# Nanobody design against a PF11213 family protein

Target, a PF11213 family protein from Bacillota (possibly one domain): MKELIIDRFEEGYVVCETPEGQFDALPRKNLPPEAEEGSVLLVQDDGTIMVDIDKTLRRRAANMYRLKNMLCKRKEQ

Starting nanobody, numbered sequentially: QVQLVESGGGLVQAGGTLKLSCAASGSISNFTPLAWYRQAPGKQRELVASIGSFDITEYADSVKGRFTISKDNAENTLYLRMNSLKPEDTAVYYCKAELLSRGGRTSYWGQGTQVTVSS

Backbone model:
């Protein structure tokens, strides 16, 4: 099982980031319909691709907290 | 930075077979997708075949079942095996390698090799 994060949609394929910081291309036809930019994909051993909805939401929440902390730090008096 | 050089084109009778090679000047393991395009006179360049991550391949409908894309990371070479060639396959064939990044990509193209299929 391999984890990827969708960076963007191109014509014909989707660009994903690996945990190692490299980028992969997956055909759009292989993606579940709920997949969108920032989705966490799980690639099963049999080639099936799923969206990890829970991890997607947790990752989005963590990113928002990081952004809030950065903005508050810049306004530090 | 990679240079791509196609070879293996030529004149062949209809029904014949050719194998195109695209030799890279460096490692191709970080490039995805890798692809073959072709351009016939007076027409736009079209995708023929691609090989992406996890070696997932895609083909244009006009070549499915006749053409096979493959790669050899150890030899830094992309291949296109073309069987049952038709006059409609006559074109200049180009290889393309893409290096993907966050929000961007860099595309590298070969100079092309001519394939001519006579009836």
């Amino acid at each position: 099982m391999k984890e990827l994060i969708i960076d963007r949609f191109e014509e014909g394929y989707v660009v994903c980031e690996t945990p190692e910081g490299q980028f992969d291309a997956l055909p759009r036809k292989n993606l579940p319909p709920e997949a969108e930019e920032g989705s966490v994909l799980l690639v099963q051993d049999d080639g099936t691709i799923m969206v990890d909805i829970d991890k997607t939401l947790r990752r989005r929440a963590a990113n928002m907290y990081r952004l809030k902390n950065m903005l508050c730090k810049r306004k530090e008096q | 930075q990679v240079q791509l050089v196609e070879s293996g084109g030529g004149l062949v009778q209809a029904g014949g077979t050719l194998k195109l090679s695209c030799a890279a000047s460096g490692s191709i393991s970080n490039f995805t997708p890798l692809a073959w395009y072709r351009q016939a006179p007076g027409k736009q360049r079209e995708l023929v075949a691609s090989i992406g991550s996890f070696d997932i391949t895609e083909y244009a409908d006009s070549v499915k079942g006749r053409f096979t894309i493959s790669k050899d990371n150890a030899e830094n070479t992309l291949y296109l095996r073309m069987n049952s060639l038709k006059p409609e396959d006559t074109a200049v064939y180009y290889c393309k390698a893409e290096l993907l990044s966050r929000g961007g990509r860099t595309s590298y193209w070969g100079q092309g090799t001519q394939v001519t299929v006579s009836s």

The site lies mainly on the target's strands, with hydrophobic residues such as Leu4, Val15 and Phe23 among charged ones such as Asp7, Glu17 and Asp24. All structures and outcomes here are computed by a model, not measured. Changes are always to the binder, and the starting nanobody is the first lead.

## CDR3 and its neighbouring loops

Trial 1. With Thr32→Val + Leu100→Gly + Gly103→Leu + Arg105→Leu, predicted binding suffers badly. In the current lead, Leu100 rests against target Tyr13, Val15 and Ala25, while Arg105 forms a salt bridge with target Glu10. Glycine and leucine remove that packing and that charge, respectively. The variant cannot be placed reliably, so its contacts are unknown.

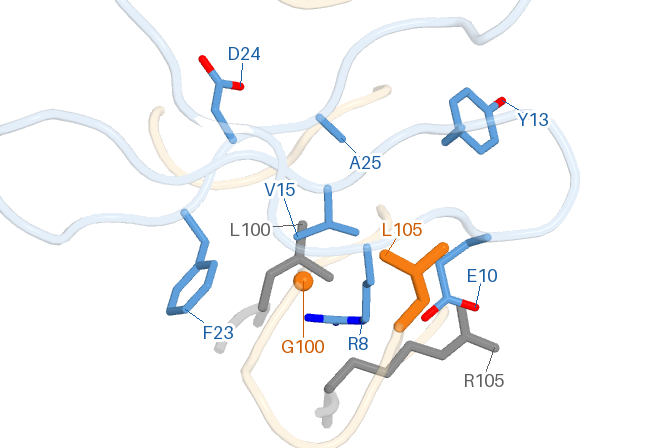
Leu100→Gly + Arg105→Leu near target Glu10, Tyr13 and Val15, with old side chains gray, new ones orange and target residues blue. In every panel, a dashed line is a polar contact in that particular model; the description keeps to bonds found in a majority of the models.

Trial 2. By the model's reckoning, Ile56→Leu + Leu100→Phe + Arg102→Lys + Gly103→Ile binds more weakly than the current lead. Ile56 lies against target Pro27, and Arg102 pairs with target Glu17 while touching Phe23. Both keep their general chemistry, so shape may matter, but no dependable pose confirms this.

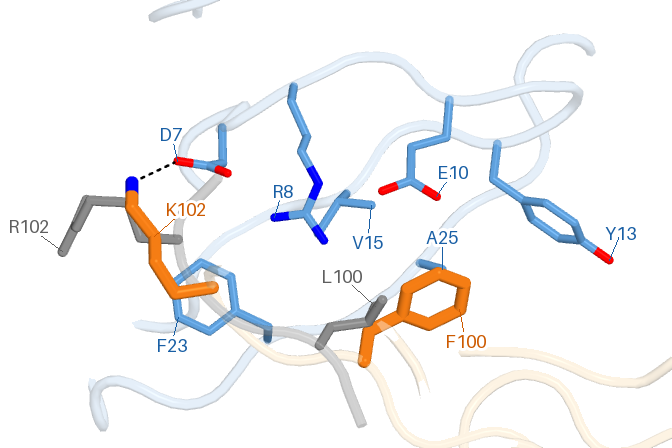
Leu100→Phe + Arg102→Lys near target Tyr13, Val15 and Phe23.

Trial 3. Checked in silico, Pro33→Ser + Ser101→Glu + Arg102→Glu + Gly103→Asp looks like a large downgrade. The pose is uncertain. Pro33 gives up the ring that meets target Tyr13, and the newly acidic CDR3 may be repelled by target Asp7 and Glu17.

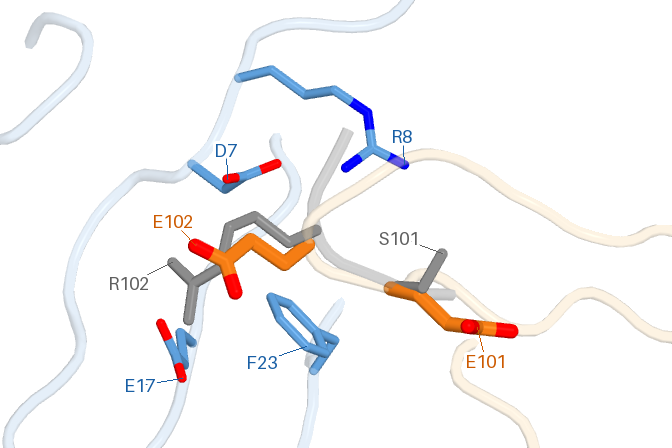
Ser101→Glu + Arg102→Glu, laid onto the earlier pose, near target Asp7, Arg8 and Glu17.

Trial 4. With Ser101→Asn + Arg102→Pro, modelled binding falls sharply. No reliable placement emerges. Proline cannot pair with target Glu17, and it may distort the neighbouring backbone at binder position 101, which hydrogen-bonds to target Arg8.

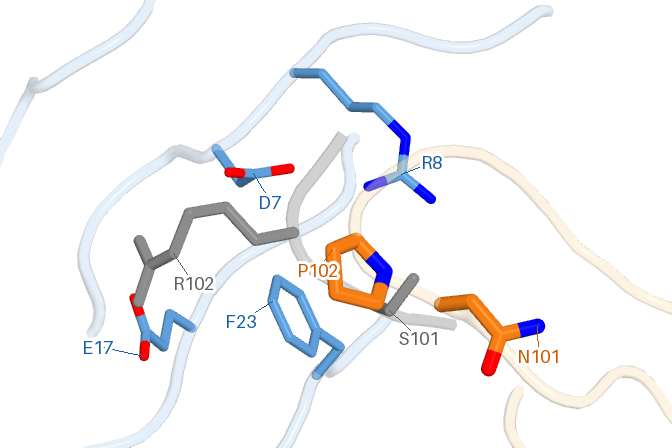
Ser101→Asn + Arg102→Pro near target Arg8, Glu17 and Phe23.

## CDR2 and the flanking loops

Trial 5. The model rates Ser53→Phe + Phe54→Trp a weaker binder than the current lead. Ser53 sits close to target Asp24 and bonds backbone to backbone with target Ala25. Phe54 covers target Lys2, Leu4, Leu26 and Val43. Larger side chains may crowd these spots, though the new arrangement is unresolved.

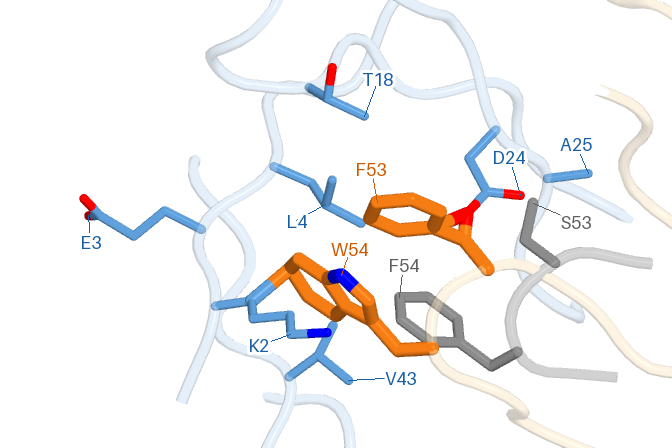
Ser53→Phe + Phe54→Trp near target Leu4, Asp24, Ala25 and Val43.

Trial 6. In silico, Asn30→Thr + Glu58→Asp + Leu100→Phe + Ser101→Val looks like a downgrade. Asn30 only grazes target Gln22, and aspartate retains the charge Glu58 offers target Lys29. Phe100 recurs from trial 2, making it a suspect, but there is no trustworthy pose to inspect.

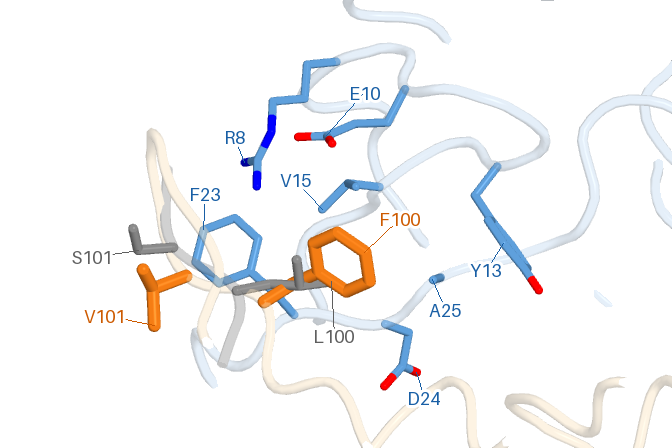
Leu100→Phe + Ser101→Val near target Arg8, Tyr13 and Val15.

Trial 7. With Leu100→Lys + Ser101→Thr + Arg102→Phe + Gly103→Leu, predicted binding drops steeply. Placement is unreliable. A charge now occupies the position facing hydrophobic target Val15, while the charge that complemented target Glu17 is gone. Either could be costly.

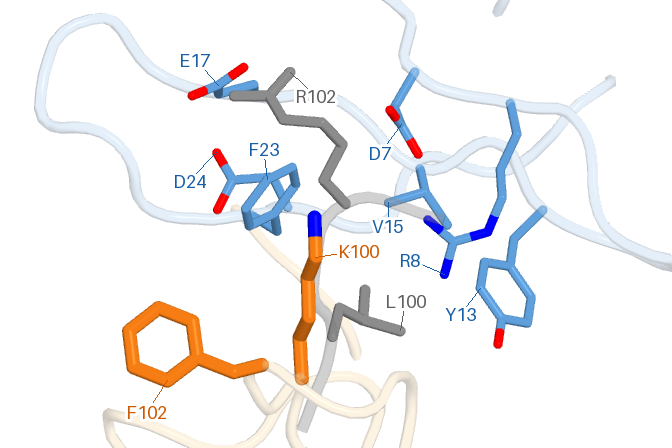
Leu100→Lys + Arg102→Phe, laid onto the earlier pose, near target Val15, Glu17 and Phe23.

Trial 8. As modelled, Thr32→Met + Ser53→Tyr + Phe54→His + Arg102→Met binds less well than the current lead. The pose is again unsettled. Both binder residues beside target Asp24 grow, position 54 becomes more polar, and Met102 has length but no charge for target Glu17.

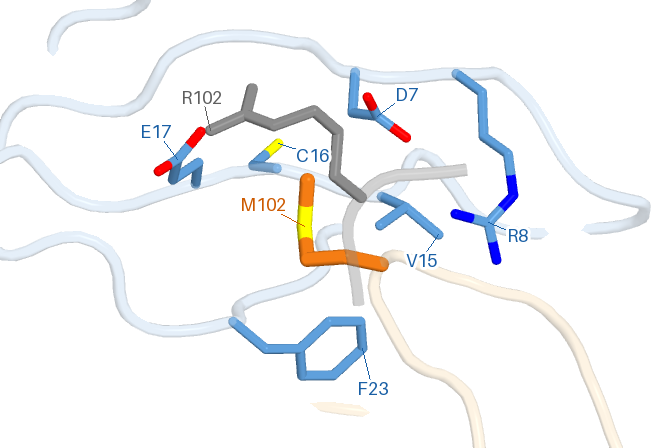
Arg102→Met near target Asp7, Glu17 and Phe23.

Trial 9. Checked computationally, Thr32→Ser + Arg102→Phe + Gly103→Ala + Arg105→Val looks like a major downgrade. CDR3 loses the arginines that paired with target Glu17 and Glu10. Without a credible pose, neither loss can be singled out.

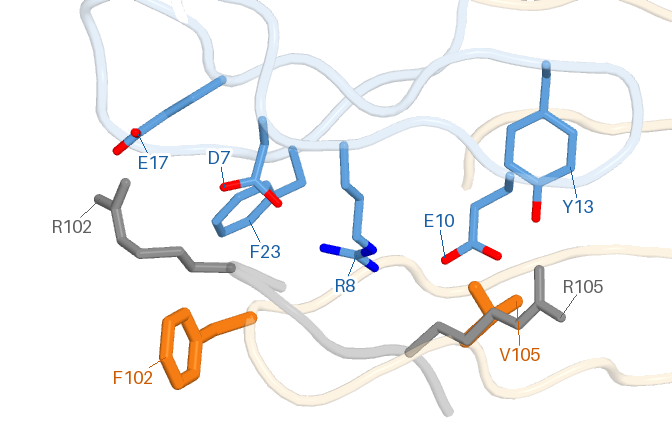
Arg102→Phe + Arg105→Val near target Glu10, Tyr13 and Glu17.

## Around target Asp24 and Ala25

Trial 10. With Thr32→Ser + Ser53→Ala, predicted binding improves greatly. Thr32 merely rested on target Asp24, whereas Ser32 also hydrogen-bonds to it and to the target Ala25 backbone. Ala53 gives up the serine's hydroxyl bonds, keeps the backbone pairing with Ala25 and touches target Leu26, which binder Phe54 leaves. Binder Pro33 and Leu100 gain contact with target Ala25 and Asp24, respectively. The smaller pair may let the loops settle closer, and this becomes the current lead.

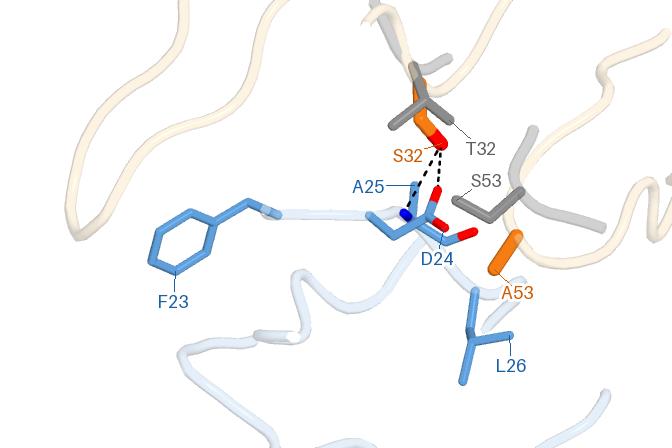
Thr32→Ser + Ser53→Ala near target Asp24, Ala25 and Leu26.

Trial 11. By the model's reckoning, Phe54→Arg + Glu58→Arg binds far more weakly than the current lead. No convincing pose results. Positive charges replace a ring lying on target Lys2, Leu4 and Val43 and an acid beside target Lys29, so repulsion and lost packing are both plausible.

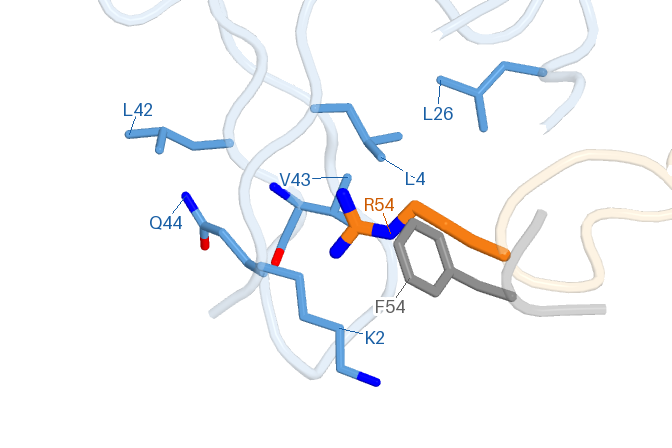
Phe54→Arg, laid onto the earlier pose, near target Lys2, Leu4 and Val43.

Trial 12. In silico, Leu100→Trp + Ser101→Ile looks like a severe downgrade. Leu100 now nestles among target Val15, Phe23, Asp24 and Ala25, where tryptophan may not fit. Placement is too uncertain to tell, or to show whether Ile101 keeps the backbone bond to target Arg8.

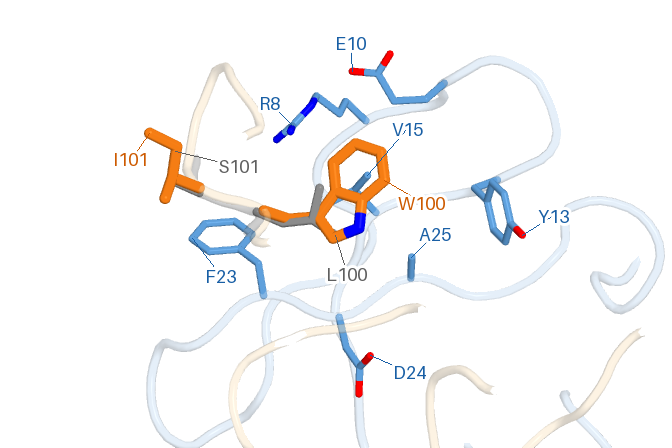
Leu100→Trp + Ser101→Ile near target Arg8, Val15, Phe23 and Ala25.

## Around target Tyr13, Pro27 and Lys29

Trial 13. With Gly52→Phe + Arg105→Ile, modelled binding improves. Gly52 scarcely reached the target, while Phe52 spreads across target Tyr13, Ala25, Leu26 and Pro27, apparently filling vacant space. Ile105 trades arginine's salt bridge to target Glu10 and hydrogen bond to Tyr13 for packing against Glu10, so that charge pair is dispensable here. Binder Phe54 regains target Leu26, and Pro33 leaves target Ala25. Both changes enter the current lead.

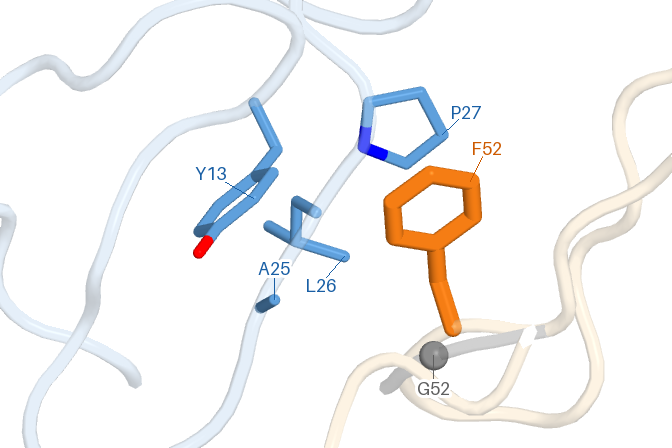
Gly52→Phe near target Tyr13, Ala25, Leu26 and Pro27.

Trial 14. The model rates Glu58→Asp + Ser101→Thr + Gly103→Arg + Gly104→Ser a stronger binder than the current lead. Glu58 had been lying against target Pro27 and Lys29 without its original salt bridge. The shorter Asp58 leaves Pro27 and restores the bridge to Lys29, a possible source of the gain. Thr101 and Ser104 keep their backbone bonds to target Arg8, which Arg103, like the glycine, only brushes. Binder Phe54 slips off target Leu26. All four changes carry forward.

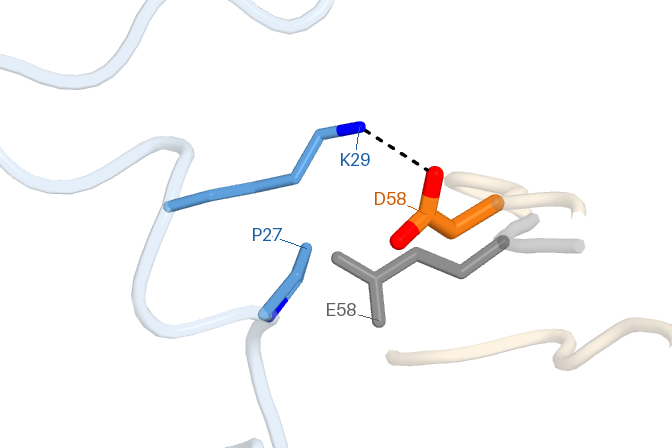
Glu58→Asp near target Pro27 and Lys29.

## CDR1 and the CDR3 tip

Trial 15. Checked in silico, Ser32→Glu + Thr101→Tyr looks like a downgrade. Glu32 still bonds to the target Ala25 backbone, but replaces the hydrogen bond to target Asp24 with a close approach of like charges, probably the main cost. Tyr101 keeps the backbone bond to target Arg8.

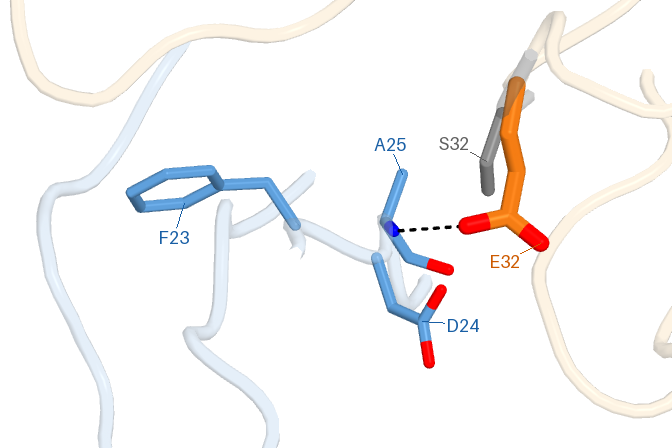
Ser32→Glu near target Phe23, Asp24 and Ala25.

Trial 16. With Leu100→Thr + Arg102→Lys, predicted binding suffers heavily. Thr100 keeps target Val15 but loses Asp24 and Ala25. Arg102 had bridged both target Asp7 and Glu17, whereas Lys102 reaches only Asp7, though it still meets Phe23 and Arg8. Arginine's broad charged tip seems better suited to spanning the acids.

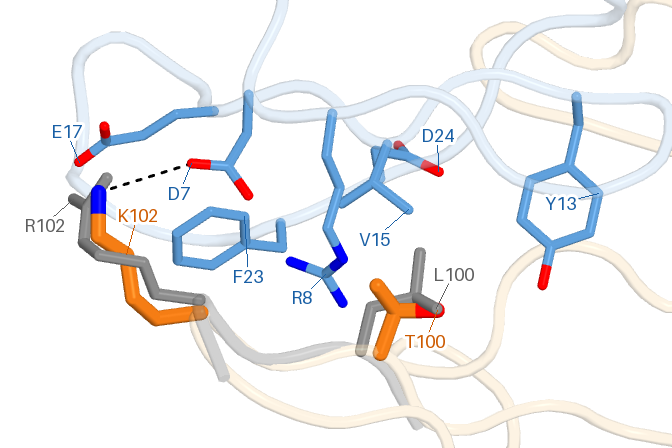
Leu100→Thr + Arg102→Lys near target Asp7, Val15, Glu17 and Asp24.

Trial 17. As modelled, Ser32→Gln + Thr101→Arg + Arg102→Ile + Arg103→Asn binds more weakly than the current lead. Gln32, Arg101 and Asn103 reproduce their predecessors' contacts. Ile102 still lies on target Phe23 but forfeits the salt bridges to target Asp7 and Glu17, the likeliest explanation.

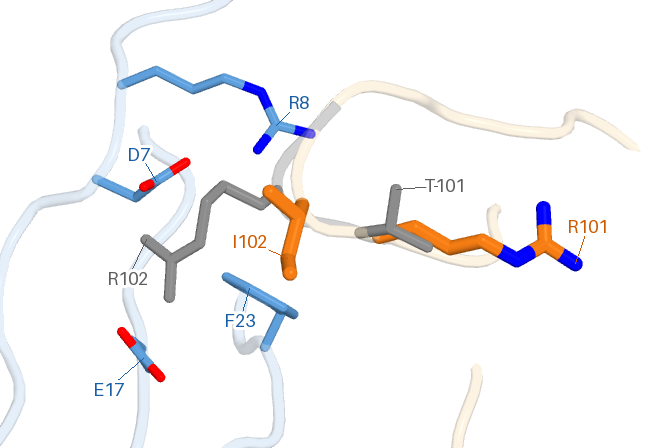
Thr101→Arg + Arg102→Ile near target Asp7, Arg8, Glu17 and Phe23.

## The whole interface

The best design, from trial 14, has a confidently modelled interface and is predicted to bind far better than the start: QVQLVESGGGLVQAGGTLKLSCAASGSISNFSPLAWYRQAPGKQRELVASIFAFDITDYADSVKGRFTISKDNAENTLYLRMNSLKPEDTAVYYCKAELLTRRSITSYWGQGTQVTVSS

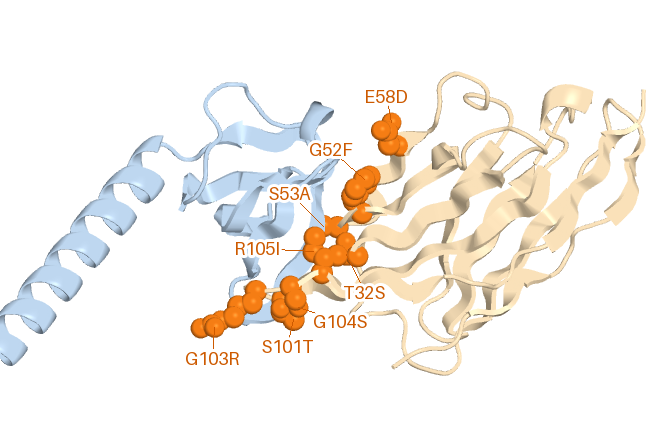
The final complex, with the target pale blue, the binder pale orange and side chains that differ from the start as orange spheres.

No change was tested alone, so preferences at single positions are inferences. The predictions favor small binder residues beside target Asp24 and Ala25: serine at 32 for hydrogen bonding, and alanine at 53 with its backbone paired to the target strand. They favor phenylalanine at 52 over target Tyr13 and Pro27, phenylalanine at 54 over target Leu4 and Val43, and aspartate at 58 for target Lys29.

In CDR3, the predictions favor leucine at 100 against target Val15 and arginine at 102 between target Asp7 and Glu17. Every variant replacing either fared worse. Binder positions 101 and 104 hold target Arg8 through their backbones, and 105 can be hydrophobic. Avoid acids at 32 and 102, bulky rings at 53 and 100, and positive charges at 54 and 58.